The target is a HEPN domain-containing protein from Roseateles.

Target sequence: MAITHRDLLRLAVRQAMTPTEPWRRSAISRAYYAAFHRCLLWEKALPHKSRVKTSGGAHKQLIDRLLAPHPACGPLVAKRSKDLGELLAVQRDRRVDADYRLKKQISATDLARQMAQAAAVLKACER

Starting minibinder: MSEDDREFKNEILPLIPFLAKKTLKEADEEAKKLSPEKAEELLRRVRKEVREFSKALLDFVED

Predicted starting complex, target first:
């Protein structure tokens, strides 16, 4: 095994402590991928897979599945799945900005929100 | 909590004051470019955001 979602978040933390915008953007990107891969593991452990018809790339498809959990999973799991999907969607938007929108200003607030939300995803997936 | 989990969360702990300080500094610099009314609005919003993300990160490490 080469790396895990924890390794990605550790890297994001170290990059976030570096005082330049390229490292800030990299931290936002790595934090998103930590959350994304943790959600994949969480979803894989579900007793019933989402039946939603999805299109687009792997990121959009995971978010769509999380937002539309299988009703047989029960109300507590369904709420957690939707909460994870919402957190992941917001973080994905920030990653898109950080990776592709080179002229867009990326604030310290954006970074702080991203780091906090990635940590919240990892914590929610452990529950 | 495993030893690895504790080490991981300890790496996040110093991030909290670092991000708070950086966020507030950037907000102060931006506020200087605004009218007094808009500067006050910006700083109030940013202070609220600092409290929120600091709490979320602290909640993560308190495990």
């Amino acid at each position: 095994m080469a790396i895990t979602h924890r390794d990605l978040l550790r890297l994001a933390v170290r990059q976030a402590m570096t005082p330049t915008e390229p490292w800030r953007r990299s931290a936002i990107s790595r934090a998103y991928y930590a959350a994304f891969h943790r959600c994949l593991l969480w979803e894989k452990a579900l007793p019933h897979k989402s039946r939603v018809k999805t299109s687009g790339g792997a990121h959009k498809q995971l978010i769509d599945r999380l937002l539309a959990p299988h009703p047989a999973c029960g109300p507590l799991v369904a709420k957690r799945s939707k909460d994870l999907g919402e957190l992941l969607a917001v973080q994905r938007d920030r990653r898109v900005d950080a990776d592709y929108r080179l002229k867009k200003q990326i604030s310290a607030t954006d970074l702080a929100r991203q780091m906090a939300q990635a940590a919240a995803v990892l914590k929610a997936c452990e529950r | 909590m495993s030893e690895d989990d504790r080490e991981f969360k300890n790496e996040i702990l110093p991030l909290i004051p670092f991000l708070a300080k950086k966020t507030l500094k950037e907000a102060d610099e931006e506020a200087k470019k605004l009218s007094p009314e808009k500067a006050e609005e910006l700083l109030r919003r940013v202070r609220k955001e600092v409290r929120e993300f600091s709490k979320a990160l602290l909640d993560f490490v308190e495990d």

Every structure and outcome here is computed, and none rests on a binding measurement.

## Variant 1: E49D

Problem: Up, down or flat: predicted binding after E49D?

Solution: Far down. In the binder's second helix, E49 rests against target T109. The shorter aspartate pairs with target R113 instead, while binder E52 loses its salt bridge to that arginine. The new bridge may merely replace an existing one, at the cost of the T109 contact.

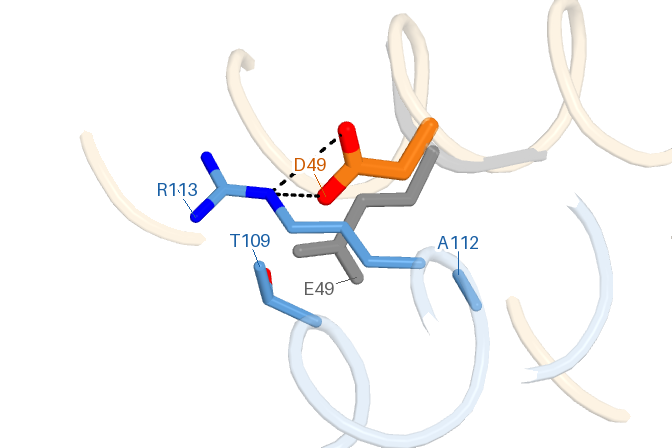
E49D near target T109, A112 and R113, with the old binder laid onto the new pose (old side chain gray, new orange, target blue). Only one of the repeated predictions is pictured each time, with dashes for its possible hydrogen bonds; a bond that most other predictions lack is treated as absent in the text.

## Variant 2: F8M+L19F

Problem: Which way does predicted affinity move with F8M+L19F?

Solution: Downward. In the first helix, F8 lies against target R6, L9, R10 and L122, whereas methionine keeps only L9. F19 retains the leucine's contacts and adds target A16. Losing the broad ring at position 8 is a plausible cost, but either mutation could be responsible.

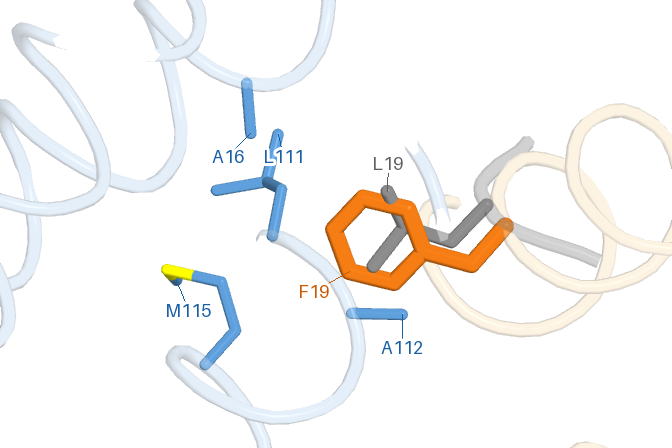
L19F beside target A16, L111, A112 and M115.

## Variant 3: F8D+T23W

Problem: Does F8D+T23W strengthen predicted binding?

Solution: No, it becomes far weaker, and the binder cannot be placed reliably. Aspartate brings charge where F8 covered target L9 and L122, while tryptophan adds bulk where T23 met target T109. Either could disrupt the fit.

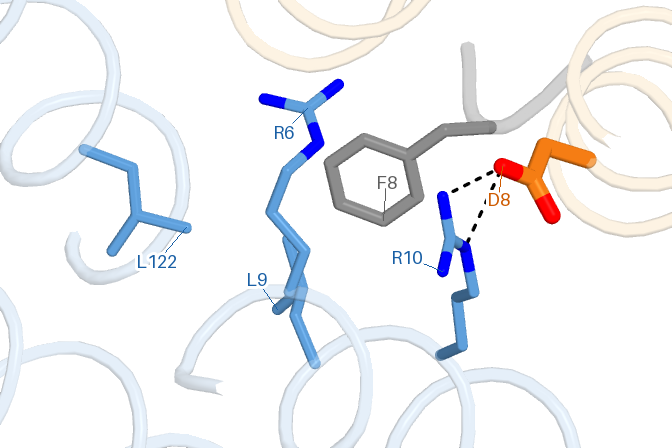
F8D with target R6, L9, R10 and L122.

## Variant 4: K32A

Problem: Would ordering K32A give me a better binder, going by the prediction?

Solution: No, an equivalent one. Neither lysine nor alanine at this first-helix position keeps in touch with the target, which probably explains the indifference. The starting design remains the incumbent.

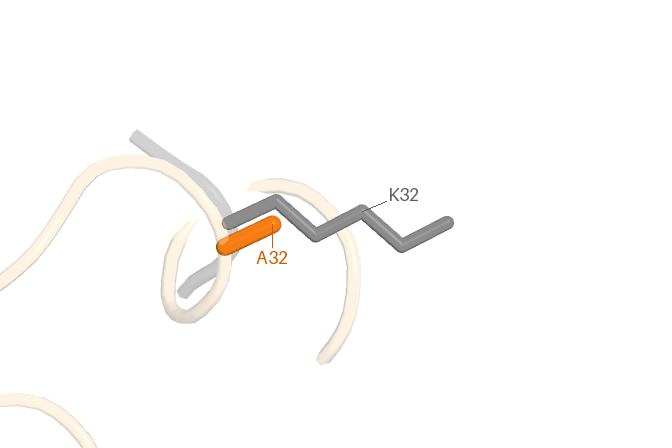
K32A, with no target residue close enough to draw.

## Variant 5: A56V

Problem: Is modelled binding up, down or flat after A56V?

Solution: Up. A56, in the second helix, only grazes target A116, while valine settles against it. A target alanine leaves room above its helix, and valine's extra methyl groups likely fill that space. The backbone of binder D4 also gains a hydrogen bond to target R6. This variant becomes the incumbent.

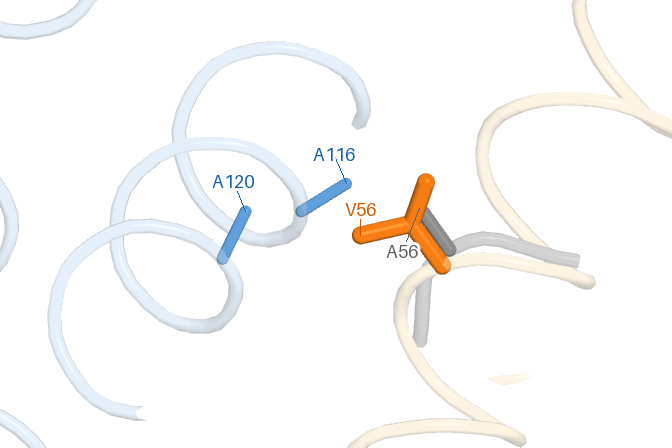
A56V next to target A116 and A120.

## Variant 6: D5E+L15E

Problem: In which direction does computed affinity move with D5E+L15E?

Solution: Steeply downward, with no dependable bound structure. Both sites are in the first helix, where D5 paired with target R6 and L15 nestled among target V13, M17 and M115. Burying a charge in that greasy patch is the likelier culprit, though the mutations are not tested separately.

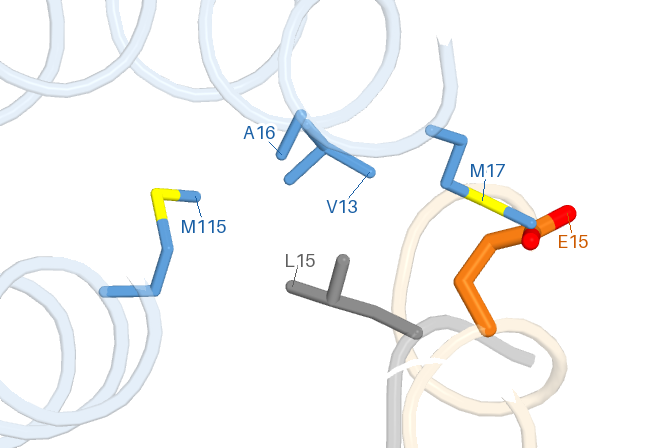
L15E near target V13, A16, M17 and M115, with the variant laid onto the earlier design's pose.

## Variant 7: F53M

Problem: Is F53M expected to strengthen binding?

Solution: No, to weaken it. F53, in the second helix, covers target A112, and methionine touches both A112 and A116. The wider reach does not pay, perhaps because a flat, rigid ring suits these alanines better than a flexible chain.

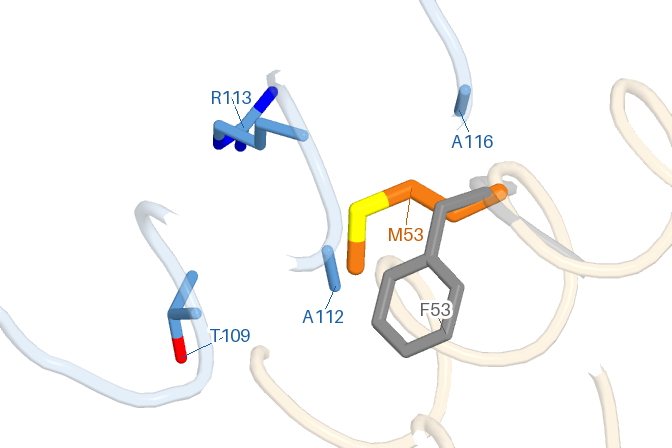
F53M with target T109, A112, R113 and A116.

## Variant 8: D63G

Problem: Would ordering D63G get me a better predicted binder?

Solution: No, a comparable one. The binder's last residue hydrogen-bonds through its backbone to target K123, and as glycine it only brushes that lysine. A bond at a loose chain end is probably worth little. The incumbent stays.

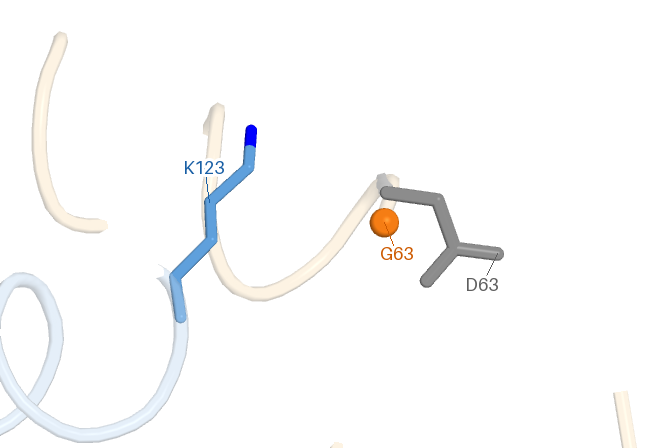
D63G beside target K123.

## Variant 9: K22Q+L57V

Problem: Up, down or flat: computed binding after K22Q+L57V?

Solution: Up, although both positions lose contact. First-helix K22 leaned on target A108, whereas glutamine only skims P19, R24 and A108. Second-helix L57 touched target A116, and valine withdraws from it.

Elsewhere, binder I12 reaches target V13, and binder K9 bridges to target E126 while nearing the like-charged K123. The binder may seat better overall, and removing a positive charge near target R24 could help, but neither mutation can take sole credit. Both join A56V in the new incumbent.

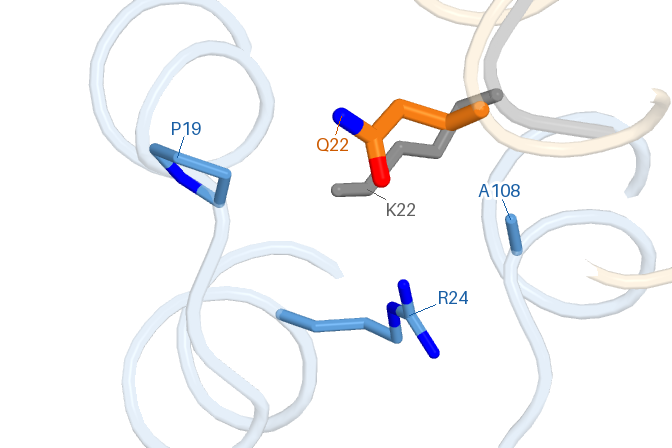
K22Q with target P19, R24 and A108.

## Variant 10: E49D

Problem: Which way does predicted affinity move with E49D on this incumbent?

Solution: Sharply downward. Here E49 forms a salt bridge with target R113. Aspartate loses it and lies against target A112, R113 and A116, while binder L15 leaves target A16. A carboxylate pressed near alanines without its ion pair is plausibly costly.

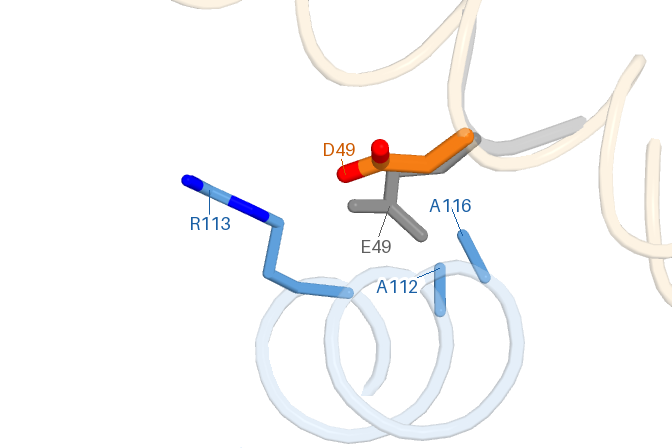
E49D near target A112, R113 and A116, with the old binder laid onto the new pose.

## Variant 11: D4Y

Problem: Does D4Y strengthen modelled binding?

Solution: No, it weakens it greatly. Near the start of the first helix, D4 hardly meets target R6, while tyrosine lies against it. Binder E62 also loses its backbone hydrogen bond to target K123. The contacts explain little of so large a drop, though an acid may simply suit the nearby target arginines better.

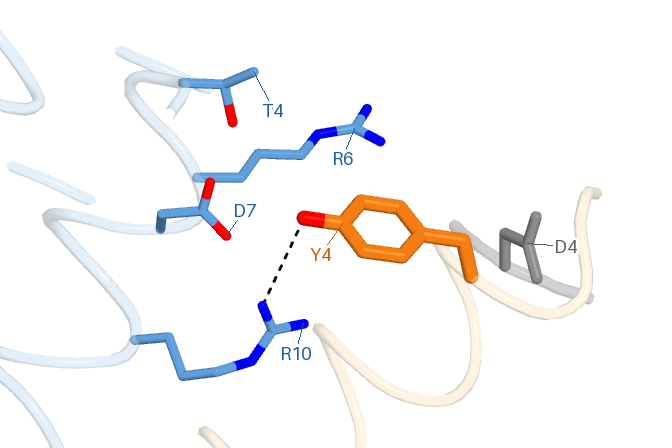
D4Y among target T4, R6, D7 and R10.

## Variant 12: F53M

Problem: Would ordering F53M on this incumbent give me a better predicted binder?

Solution: No, a worse one. The ring now spans target A112 and A116. Methionine keeps both and adds R113, but binder K9 loses its bridge to target E126 and binder L15 parts from target A16. Again, shape seems to matter more than reach.

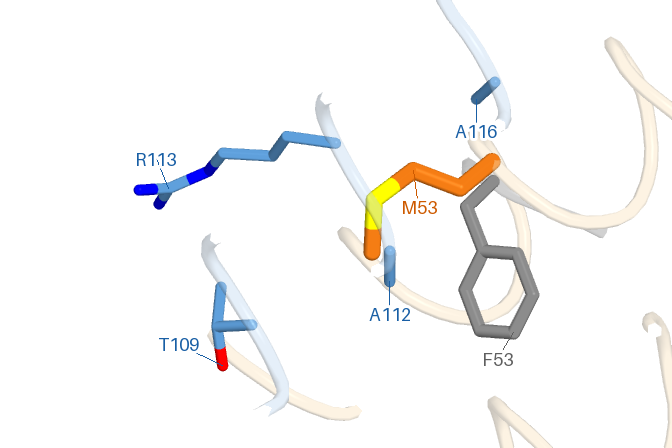
F53M beside target T109, A112, R113 and A116.

## Variant 13: V46T+E49D

Problem: Is predicted binding up, down or flat after V46T+E49D?

Solution: Flat. Position 46, in the second helix, stays clear of the target as valine or threonine, and D49 keeps the salt bridge to target R113. Since E49D alone fares far worse on the same incumbent, V46T appears to compensate, though the contacts do not reveal how. Neither mutation is kept.

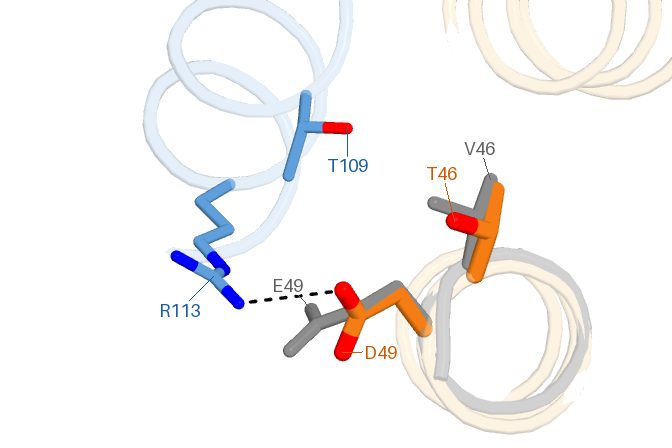
V46T+E49D with target T109 and R113.

## Variant 14: L19I+F60Q

Problem: Where does expected affinity go with L19I+F60Q?

Solution: Far downward, and no convincing complex emerges. L19 sat against target L111 and A112, and F60, late in the second helix, covered target A119. Isoleucine branches closer to the backbone and glutamine replaces a ring with a polar amide, so either could spoil a hydrophobic contact.

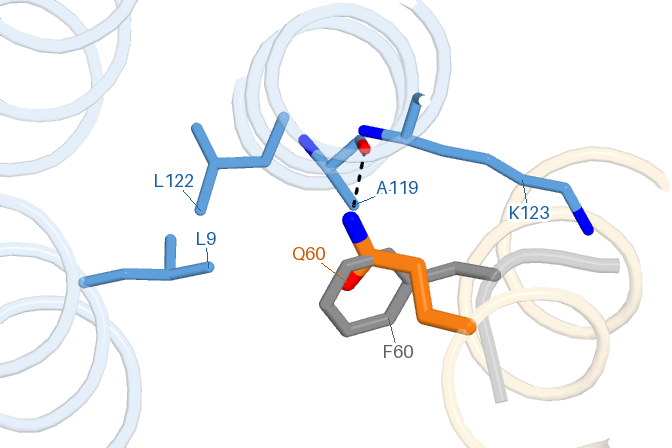
F60Q near target L9, A119, L122 and K123.

## Variant 15: L19F

Problem: Does L19F strengthen computed binding?

Solution: No, it becomes much weaker. Phenylalanine leaves the leucine's partners, target L111 and A112, for A16 and M17. The binder shifts, pulling F8 off target R6, L9 and L122, and new salt bridges to target R10 and R14 do not compensate. The ring is probably an awkward fit, which may also have contributed in variant 2, although there it kept the leucine's contacts.

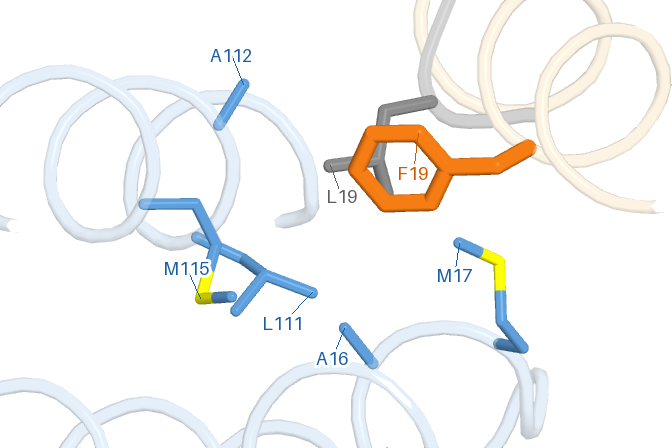
L19F with target A16, M17, L111, A112 and M115.

## Variant 16: D59E

Problem: Would ordering D59E give me a better binder, as modelled?

Solution: No, an equivalent one. This second-helix position hydrogen-bonds to target K123 through its backbone both before and after, so side-chain length probably matters little. The incumbent is unchanged.

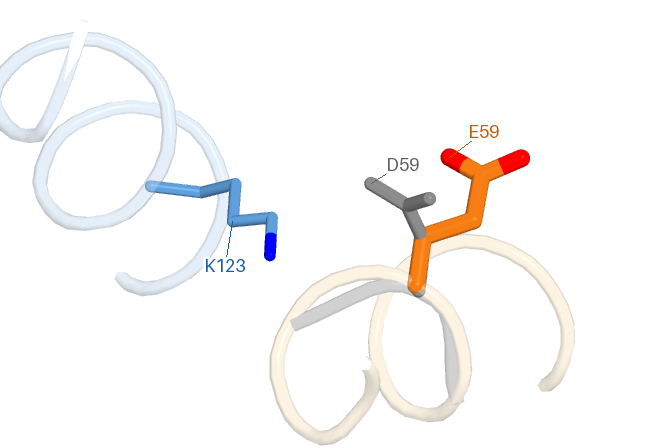
D59E beside target K123.

## Variant 17: F53L

Problem: Up, down or flat: predicted binding after F53L?

Solution: Down. Like methionine, leucine keeps target A112 and A116 and adds R113. Other contacts rearrange, with binder L15 leaving target A16 and binder T23 leaving target A108. Both aliphatic replacements fall short, suggesting that the aromatic ring offers more than hydrophobicity.

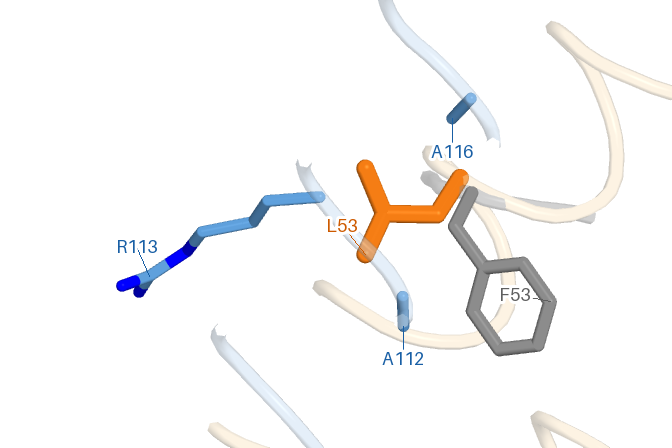
F53L against target A112, R113 and A116.

## Variant 18: E49N

Problem: Which way does modelled affinity move with E49N?

Solution: Downward. Asparagine touches target T109 and trades the salt bridge with R113 for a neutral hydrogen bond, probably a weaker link. Charge cannot be the whole story, because aspartate alone fares worse still. Glutamate's length likely matters too.

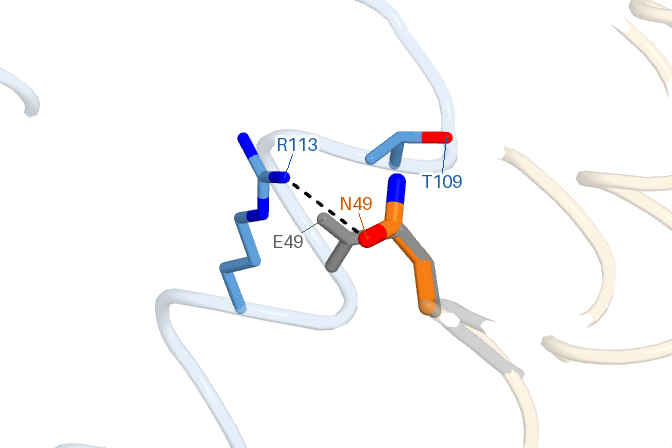
E49N with target T109 and R113.

## The resulting design

The best design carries K22Q+A56V+L57V. It has a confidently modelled interface and is predicted to bind far better than the start.

Final sequence: MSEDDREFKNEILPLIPFLAKQTLKEADEEAKKLSPEKAEELLRRVRKEVREFSKVVLDFVED

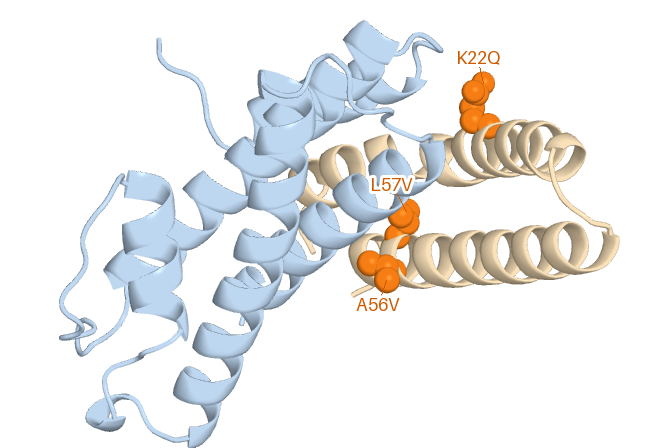
The whole final complex, with the target pale blue, the binder pale orange and side chains that differ from the start as orange spheres.

## What this target wants

The predictions favor a hydrophobic face shaped to the target's helices. On the binder's first helix, F8 covers target L9 and L122, L15 sits among target V13, A16, M17 and M115, and L19 meets target L111 and A112. On the second, F53, V56 and F60 cover target A112, A116 and A119. Single mutations support leucine at 19, an aromatic ring at 53 and valine over alanine at 56. The case for F8, L15 and F60 rests on their contacts and on paired mutations.

Around that face, the predictions favor acids opposite target arginines: binder D5 with R6, E11 with R10, E26 with R24 and E49 with R113. Glutamate is the safest choice tried at 49, and aspartate is preferred to tyrosine at 4. Q22 and V57 are favored as a pair, while positions 32, 59 and 63 tolerate the changes tried.

The predictions argue against charged or polar groups in the hydrophobic face, extra bulk at 19, aliphatic replacements at 53 and shortening E49 on its own. An added contact is no guarantee of better predicted binding, especially when the rest of the interface shifts to accommodate it.